The surface this binder covers is a mostly helical face of a HAD-IA family hydrolase from Bifidobacterium, with a few strand and loop residues at its edges. The sequence shown may be only one domain of that protein. The binder is a small helical protein. Everything below, structures and outcomes alike, is computed by a model rather than measured, so whether any of these designs really binds is unknown.

Target sequence: MMMTDVIFDYCDVLLDWRPRLALDGKYPNAELDAFFDRSAEYGFWHYDELSDLGWSEDRIIADYAAHHHADTMDAGYPVQLFRDYFDRQQLALYDMIDGMPTLLHDLDAAGVRLWGLTNFTAKFVHAAHRKFPWLGLLRDTVVSSEERIHKPDPEIYRRAIARFALDPATTAFVDDKARNADAATAVGLNGIQFLNAAQVRAALGL

Starting binder sequence: MELTQKEVDRLVLRYMAKAYQREAIEEGEIDEPPSVSPLDILAEMTDEDKLEFLEEMAEEFDMDDDDREILEEFRERVQ

Predicted starting complex, target first:
């Protein structure tokens, strides 16, 4: 059955997002390793999730400073590091994922409606659309920071279905994280775990 | 339901993307972003500019019914 609509995730599906590039060359590697360590308490990934839920940059910086005593230049956690990240975050938008510009074109040419649903900030979404004009083929995007909920919460999918006026039975949802694709299927969409553009092309019957 | 500016702007951006994509494919430069962002172009356009562009795009592309409905409603507003 041909899908009438496809909803795409952004990071690691449409966008090769590399947050470390925002800070590359500005800080010793040891500090960046600590900041981007996924197991770090109150590190980058902690605040990345809060930003995806709508926390402001000022609130993040204040909370980061409070948890790390950053006024004392604790190793791996200076508050200036986060300020520099926010000022340079467009550098994290490295490229579109290989094959995705062509896939978007081919789906659009086949009459498939294209949409976005991303755990991201409004600022990053705007920057991505500024840098990568192919994203203009998306008719609309639901952004977690604007909704103040994120995938895999079933409510964000329901909001996308309602806002985009979708028939879930003929709508695919493409995400690199299995839990997000599975959550989409649980609300009646056709969840596809993204591996690469060729795999998704074949799954959509192109 | 009343047409919003967001709906018009999304339509303009989508047809800019379609036009850019057609040109990039014809020139074999699909990996090269344009020198001027479509968002920067959009920020400079008046409603009359947007309408003129969409009318040109309606001649060059096969607009679906949803897009055509937005264009028709926008045309009535601008005239």
């Amino acid at each position: 059955m041909m899908m009438t609509d496809v909803i795409f995730d952004y990071c690691d599906v449409l966008l090769d997002w590399r947050p470390r590039l925002a800070l590359d060359g500005k800080y010793p590697n040891a500090e960046l390793d600590a900041f981007f360590d996924r197991s770090a308490e109150y590190g980058f990934w902690h605040y990345d999730e809060l930003s995806d839920l709508g926390w402001s940059e000022d609130r993040i910086i204040a909370d980061y400073a409070a948890h790390h005593h950053a006024d004392t230049m604790d190793a791996g956690y200076p508050v200036q590091l986060f300020r520099d990240y926010f000022d340079r975050q467009q550098l994290a938008l490295y490229d579109m994922i290989d094959g995705m510009p062509t896939l978007l074109h081919d789906l659009d040419a086949a009459g498939v409606r294209l949409w976005g649903l991303t755990n991201f900030t409004a600022k990053f979404v705007h920057a991505a659309h500024r840098k990568f004009p192919w994203l203009g083929l998306l008719r609309d995007t639901v952004v977690s920071s604007e909704e103040r909920i994120h995938k895999p919460d079933p409510e964000i999918y329901r909001r996308a279905i309602a806002r985009f006026a979708l028939d879930p039975a003929t709508t695919a949802f493409v995400d690199d994280k299995a839990r997000n694709a599975d959550a989409a299927t649980a609300v009646g969409l056709n969840g596809i775990q993204f591996l690469n553009a060729a795999q998704v092309r074949a799954a959509l019957g192109l | 339901m009343e047409l919003t500016q967001k709906e018009v702007d999304r339509l303009v951006l989508r047809y800019m993307a379609k036009a850019y994509q057609r040109e990039a494919i014809e020139e074999g430069e699909i990996d090269e972003p344009p020198s001027v962002s479509p968002l920067d172009i959009l920020a400079e356009m008046t409603d009359e500019d947007k309408l003129e562009f969409l009318e040109e795009m309606a001649e060059e592309f096969d607009m679906d019914d949803d897009d055509r409905e937005i264009l028709e409603e926008f045309r009535e507003r601008v005239q």

On the target, the middle of the covered face is largely nonpolar: P101, P133, W134, G136 and L137, with H105 close by. Charged residues surround it, among them R113, R130, R139, D108 and D140. The starting binder lays its first helix across the nonpolar part through A17, Y20 and A24. Its acidic residues D40, D64, D66 and D67 face target arginines, while R10 and K18 pair with target D140 and D108. This starting design is the first template, and each step below tries a substitution on the template of the moment.

Identify the impact of Q21->M, in the middle of the binder's first helix, on the binding strength of this binder.

Prediction: Binding strength increases, and the substitution is carried into the template. Q21 hydrogen-bonds through its side chain to the backbone of target P101 and packs against H105 and W134. M21 gives up that hydrogen bond but packs against all three residues, while A24 loses its contact with W134. A likely reason is that a flexible, nonpolar side chain suits this greasy patch better than an amide does.

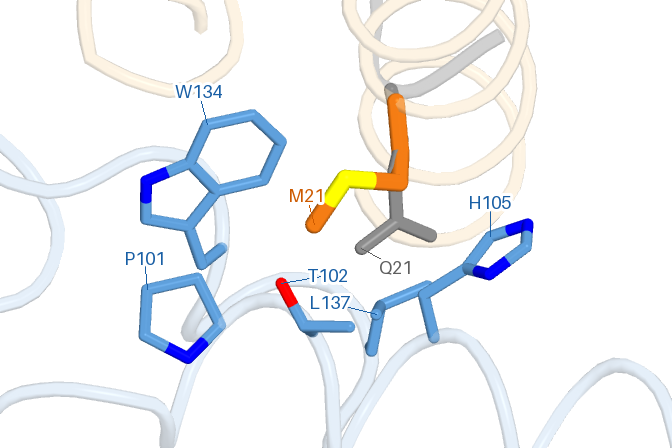
Close-up of Q21->M, with the old side chain gray, the new one orange and target residues blue, including P101, H105 and W134. These views use one predicted model apiece and draw its polar contacts as dashes; the discussion ignores those that don't recur across predictions.

Would D66->S, in the binder's last helix, help or hurt the interaction with the target?

Prediction: Neither, really; the template stays as it is. D66 forms a salt bridge with target R113. S66 is short and uncharged, loses that pairing and only grazes R139. Elsewhere, binder P33 picks up a contact with P133. The lost charge pair seems to matter little here, perhaps because it sits at the rim of the interface.

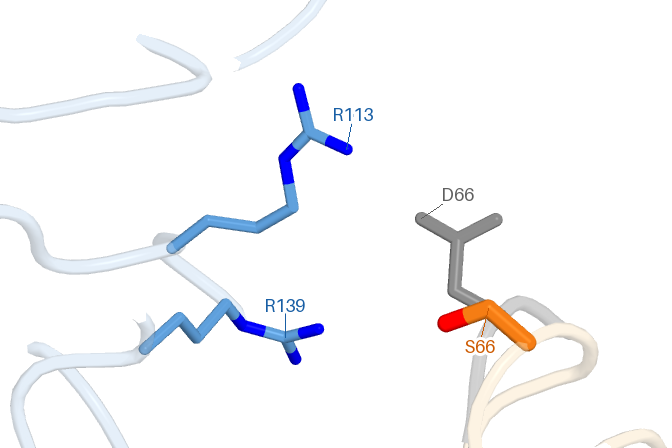
Close-up of D66->S near target residues R113 and R139.

Explain how D40->P, near the start of the binder's second helix, changes binding to the target.

Prediction: It leaves binding about as is, so the template is unchanged. D40 makes a salt bridge with target R130, whereas P40 can only pack against it. Around it, M21 gains L137, A24 regains W134 and the backbone of I30 hydrogen-bonds to W134, but K18 no longer packs on D108 or L137. These gains and losses may roughly cancel.

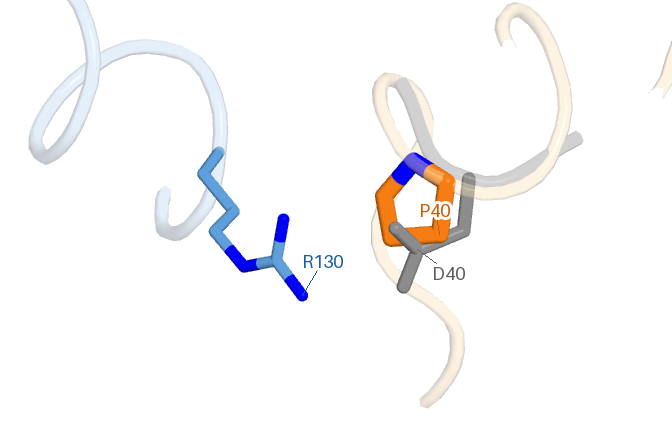
Close-up of D40->P beside target residue R130.

Is A17->D, on the target-facing side of the first helix, harmful or helpful to the complex with the target?

Prediction: Harmful, and by a large margin; the template is kept. A17 is a small nonpolar residue resting on target G136 and L137. With D17 the model no longer settles on a reliable placement, so there are no new contacts to read. The likely problem is a negative charge forced against a nonpolar patch that offers it no evident partner.

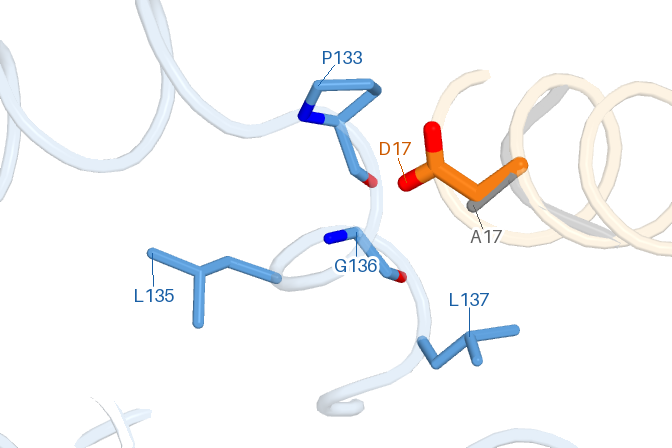
Close-up of A17->D, laid onto the earlier design's pose, near target residues P133, L135, G136 and L137.

Identify the impact of D64->Q, in the loop before the last helix, on the binding strength of this binder.

Prediction: Binding strength is essentially unaffected, and the template stands. D64 forms a salt bridge with target R139. Q64 has no charge, but its side chain hydrogen-bonds to R139 and to the backbone of G111, while neighboring D66 now forms a salt bridge with R139. Polar contacts appear to stand in for the lost charge.

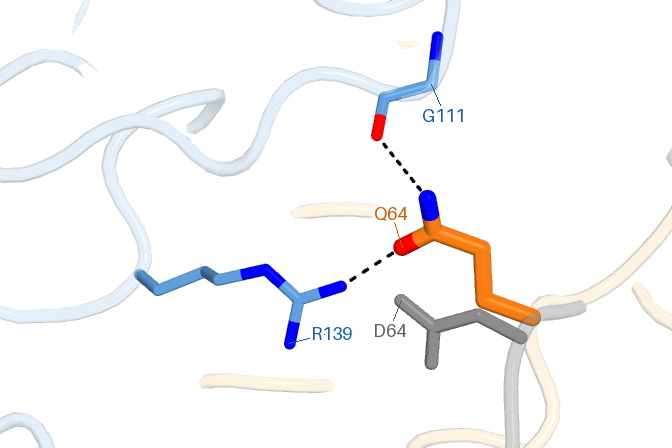
Close-up of D64->Q with target residues G111 and R139.

Would Y20->H, on the first helix, help or hurt the interaction with the target?

Prediction: Neither, really; the template does not change. Y20 packs on target P133 and W134, and the smaller H20 keeps only W134. In return, A24 packs on W134 and the backbone of I30 hydrogen-bonds to it. Both side chains are aromatic rings, which may be why the contact with W134 survives.

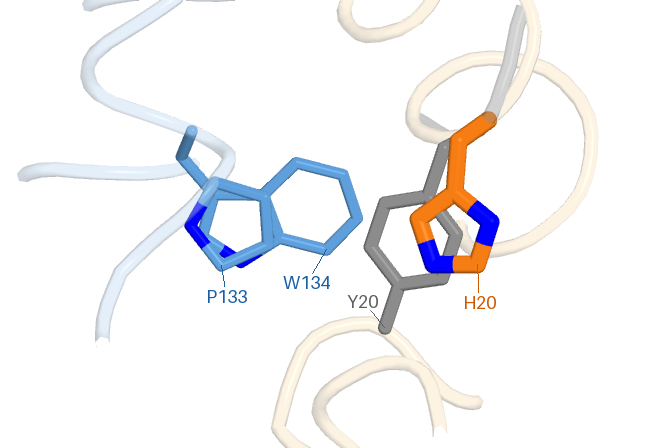
Close-up of Y20->H against target residues P133 and W134.

Explain how R14->L, one turn before A17 on the first helix, changes binding to the target.

Prediction: It leaves binding roughly as is, and the template remains. R14 packs on target G136, L137 and R139, although its positive charge lies close to that of R139. L14 removes the like charge and still packs on L137 and R139, but loses G136. A24 and the backbone of I30 also gain contacts with W134. Relief from repulsion may be offset by the loss of a longer side chain.

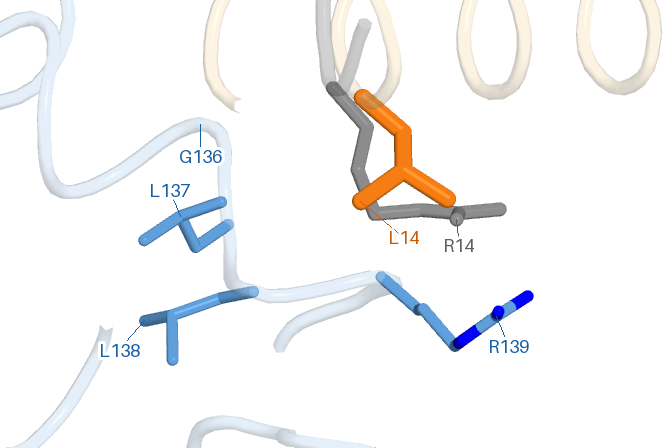
Close-up of R14->L near target residues G136, L137, L138 and R139.

Is P33->F, in the loop between the first two helices, harmful or helpful to the complex with the target?

Prediction: Helpful, and F33 joins M21 in the template. P33 hardly meets target P133. F33 packs on M96, F132, P133 and W134, while M21 gains L137, A24 gains W134 and the backbone of I30 hydrogen-bonds to W134. A large aromatic side chain probably fills nonpolar space that the small proline leaves open.

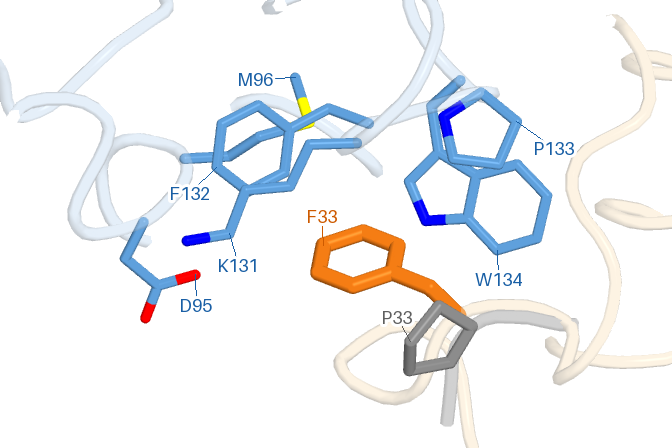
Close-up of P33->F among target residues M96, F132, P133 and W134.

Identify the impact of P34->V, next to F33 in the same loop, on the binding strength of this binder.

Prediction: Binding strength decreases, so the template keeps P34. Proline and valine both pack on target P133, so the direct contact is not what changes. The losses are nearby: M21 lets go of L137, A24 of W134, and the backbone of I30 loses its hydrogen bond to W134. Proline is the more rigid residue, and without it the loop may hold its neighbors less well.

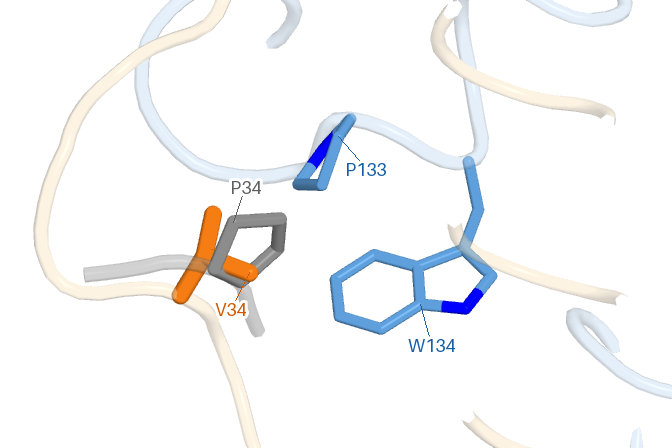
Close-up of P34->V with target residues P133 and W134.

Would K18->R, on the first helix, help or hurt the interaction with the target?

Prediction: Neither, really; the template is unchanged. K18 forms a salt bridge with target D108, and R18 keeps it. The new side chain also brings its positive charge close to R139. The swap preserves the charge that D108 calls for, which fits the flat result.

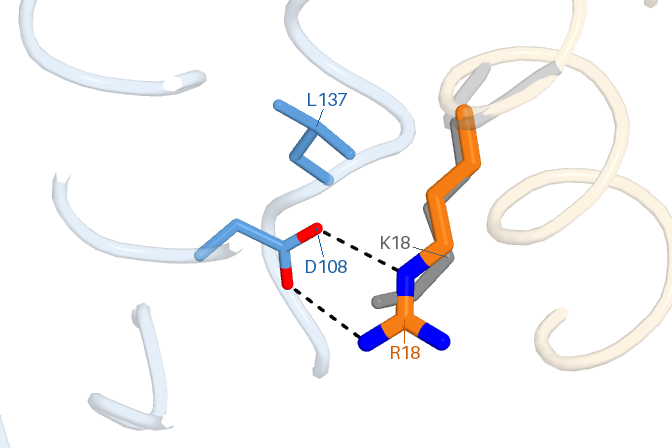
Close-up of K18->R near target residues D108 and L137.

Explain how P38->L, at the start of the second helix, changes binding to the target.

Prediction: It leaves binding about as is, and the template stays put. Both P38 and L38 pack on target P133. The neighboring S37 loses its side-chain hydrogen bond to the backbone of R130, apparently at little cost. Two nonpolar side chains seem interchangeable at this spot.

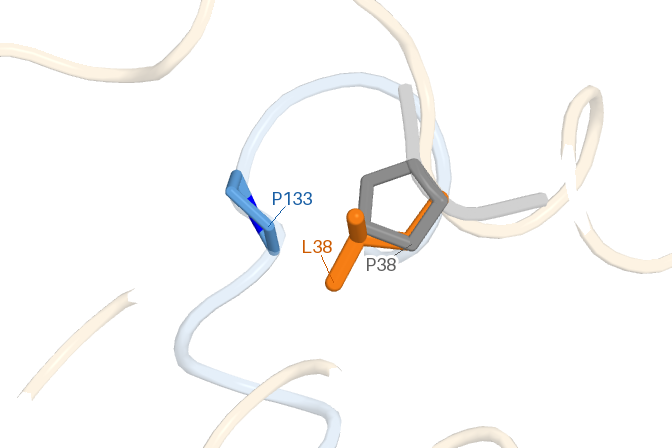
Close-up of P38->L against target residue P133.

Is D66->Q, in the last helix, harmful or helpful to the complex with the target?

Prediction: Neither; it is roughly neutral, and the template keeps D66. The salt bridge with target R113 disappears, and Q66 makes only marginal contact with R113 and R139. Serine gives the same flat outcome here, so the charge at this position seems dispensable on its own, whether a short or a longer polar residue replaces it.

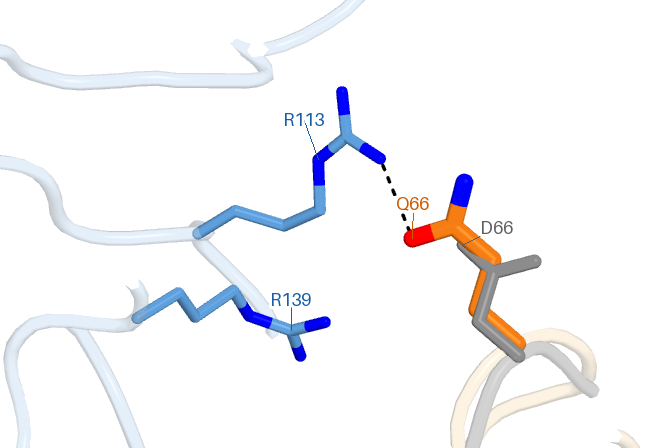
Close-up of D66->Q near target residues R113 and R139.

Identify the impact of L42->A, in the second helix, on the binding strength of this binder.

Prediction: Binding strength increases, and A42 enters the template alongside M21 and F33. Neither L42 nor A42 has a steady contact with the target. The one recorded gain is that D40 now packs on R130 in addition to its salt bridge. That hardly explains the improvement, so the cause stays open.

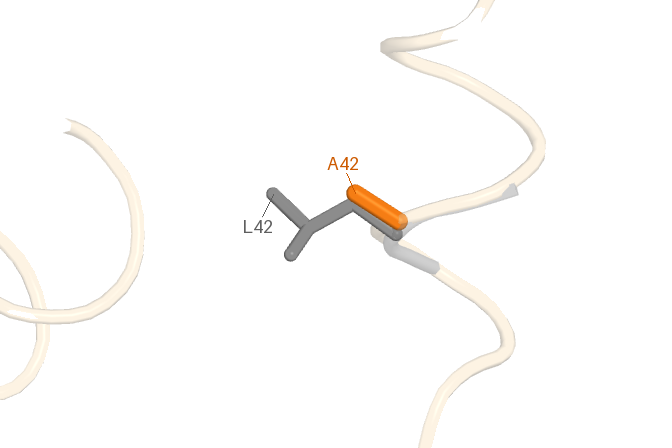
Close-up of L42->A, where no target residue is close enough to be drawn.

Would P34->V, now tried on the template that carries A42, help or hurt the interaction with the target?

Prediction: Hurt, and badly; P34 stays in the template. V34 again packs on target P133 just as proline does. Meanwhile M21 loses L137, F33 loses F132, and I30 trades W134 for T102. As before, the damage shows around the substitution rather than at it, which again fits a loop that needs proline's stiffness.

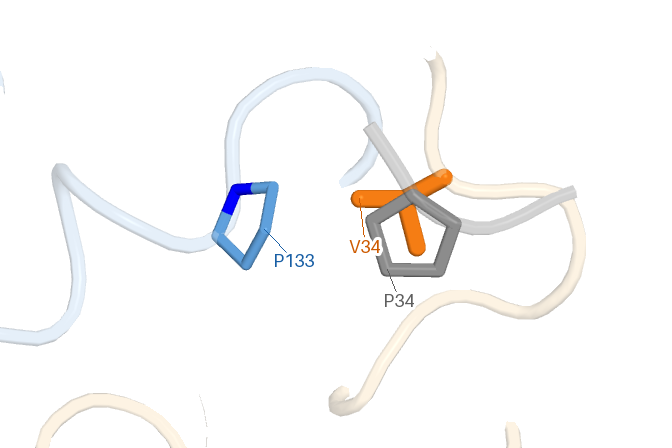
Close-up of P34->V on the later template, beside target residue P133.

Explain how F33->Y, in the loop between the first two helices, changes binding to the target.

Prediction: It leaves binding about as is, so the template retains F33. Y33 keeps the packing on target M96, F132, P133 and W134 and adds a hydrogen bond to D95. The aromatic ring is common to both residues, and the extra polar contact brings no clear gain.

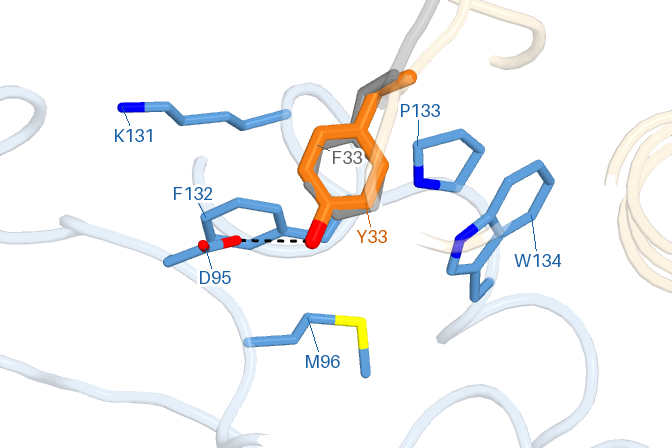
Close-up of F33->Y with target residues D95, M96, F132, P133 and W134.

Is F33->L, at the same loop position, harmful or helpful to the complex with the target?

Prediction: Harmful, and the template holds on to F33. L33 packs only on target F132, losing M96, P133 and W134. The backbone of I30 also drops its hydrogen bond to W134, and D40 stops packing on R130, though I30 gains T102. Leucine is nonpolar too, so the pocket seems to want the larger aromatic ring, not just any greasy side chain.

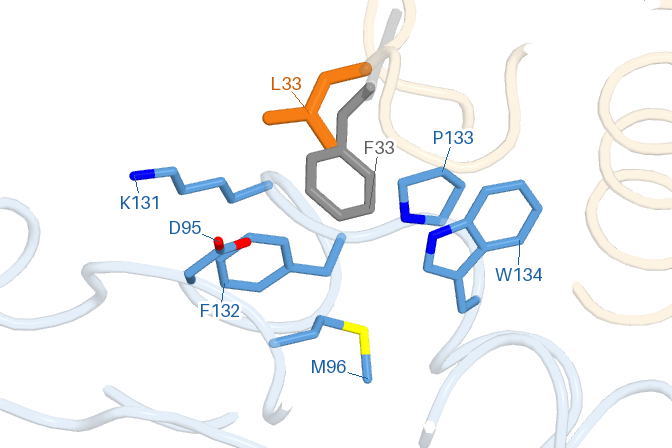
Close-up of F33->L among target residues M96, F132, P133 and W134.

Identify the impact of I30->Y, in the loop just after the first helix, on the binding strength of this binder.

Prediction: Binding strength decreases sharply, and the template keeps I30. Isoleucine packs on target P101 and W134, and its backbone hydrogen-bonds to W134. Y30 makes only weak contact with T102 and W134, and M21 loses L137, although K18 gains packing on D108 and L137. Tyrosine is probably too bulky for the space isoleucine occupies.

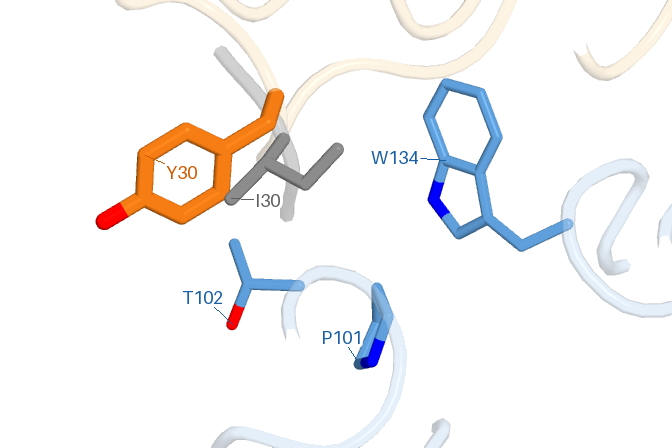
Close-up of I30->Y near target residues P101, T102 and W134.

Which design comes out best overall?

Prediction: The template carrying Q21->M, P33->F and L42->A, which is expected to bind far better than the starting design.

Final binder sequence: MELTQKEVDRLVLRYMAKAYMREAIEEGEIDEFPSVSPLDIAAEMTDEDKLEFLEEMAEEFDMDDDDREILEEFRERVQ

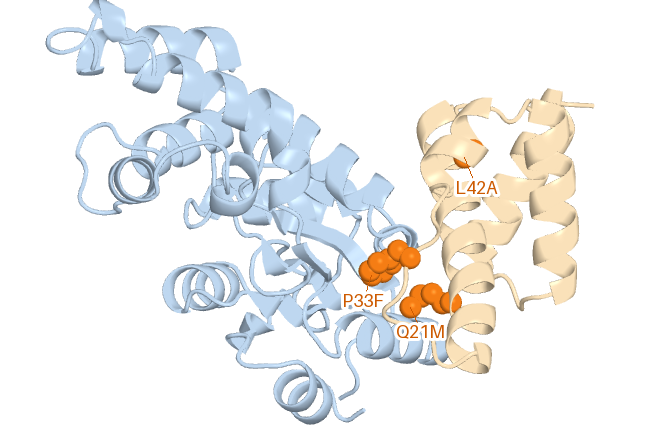
The whole final complex, with the target pale blue, the binder pale orange and the side chains that differ from the start shown as orange spheres.

What does this target want from a binder?

Prediction: Above all, a well-fitted nonpolar core around W134, P133 and L137. The predictions favor methionine over glutamine at position 21, and an aromatic residue at 33, where phenylalanine and tyrosine do equally well and leucine and proline fall behind. They favor isoleucine over tyrosine at 30, and a small nonpolar residue at 17, where aspartate is very costly. Proline at 34 is worth keeping, since valine loses on both templates even though it touches the same target residue.

Around that core, acidic residues suit R113, R130 and R139, and a basic residue at 18 suits D108. Single changes at 40, 64 and 66 cost little, however, so no one of those acids looks essential; removing several together is untested. Positions 14, 20 and 38 also tolerate the substitutions tried. Alanine at 42 is favored for reasons the contacts do not show. What to avoid is a charge pressed into the nonpolar center, a bulky ring at 30, or a looser residue in place of P34.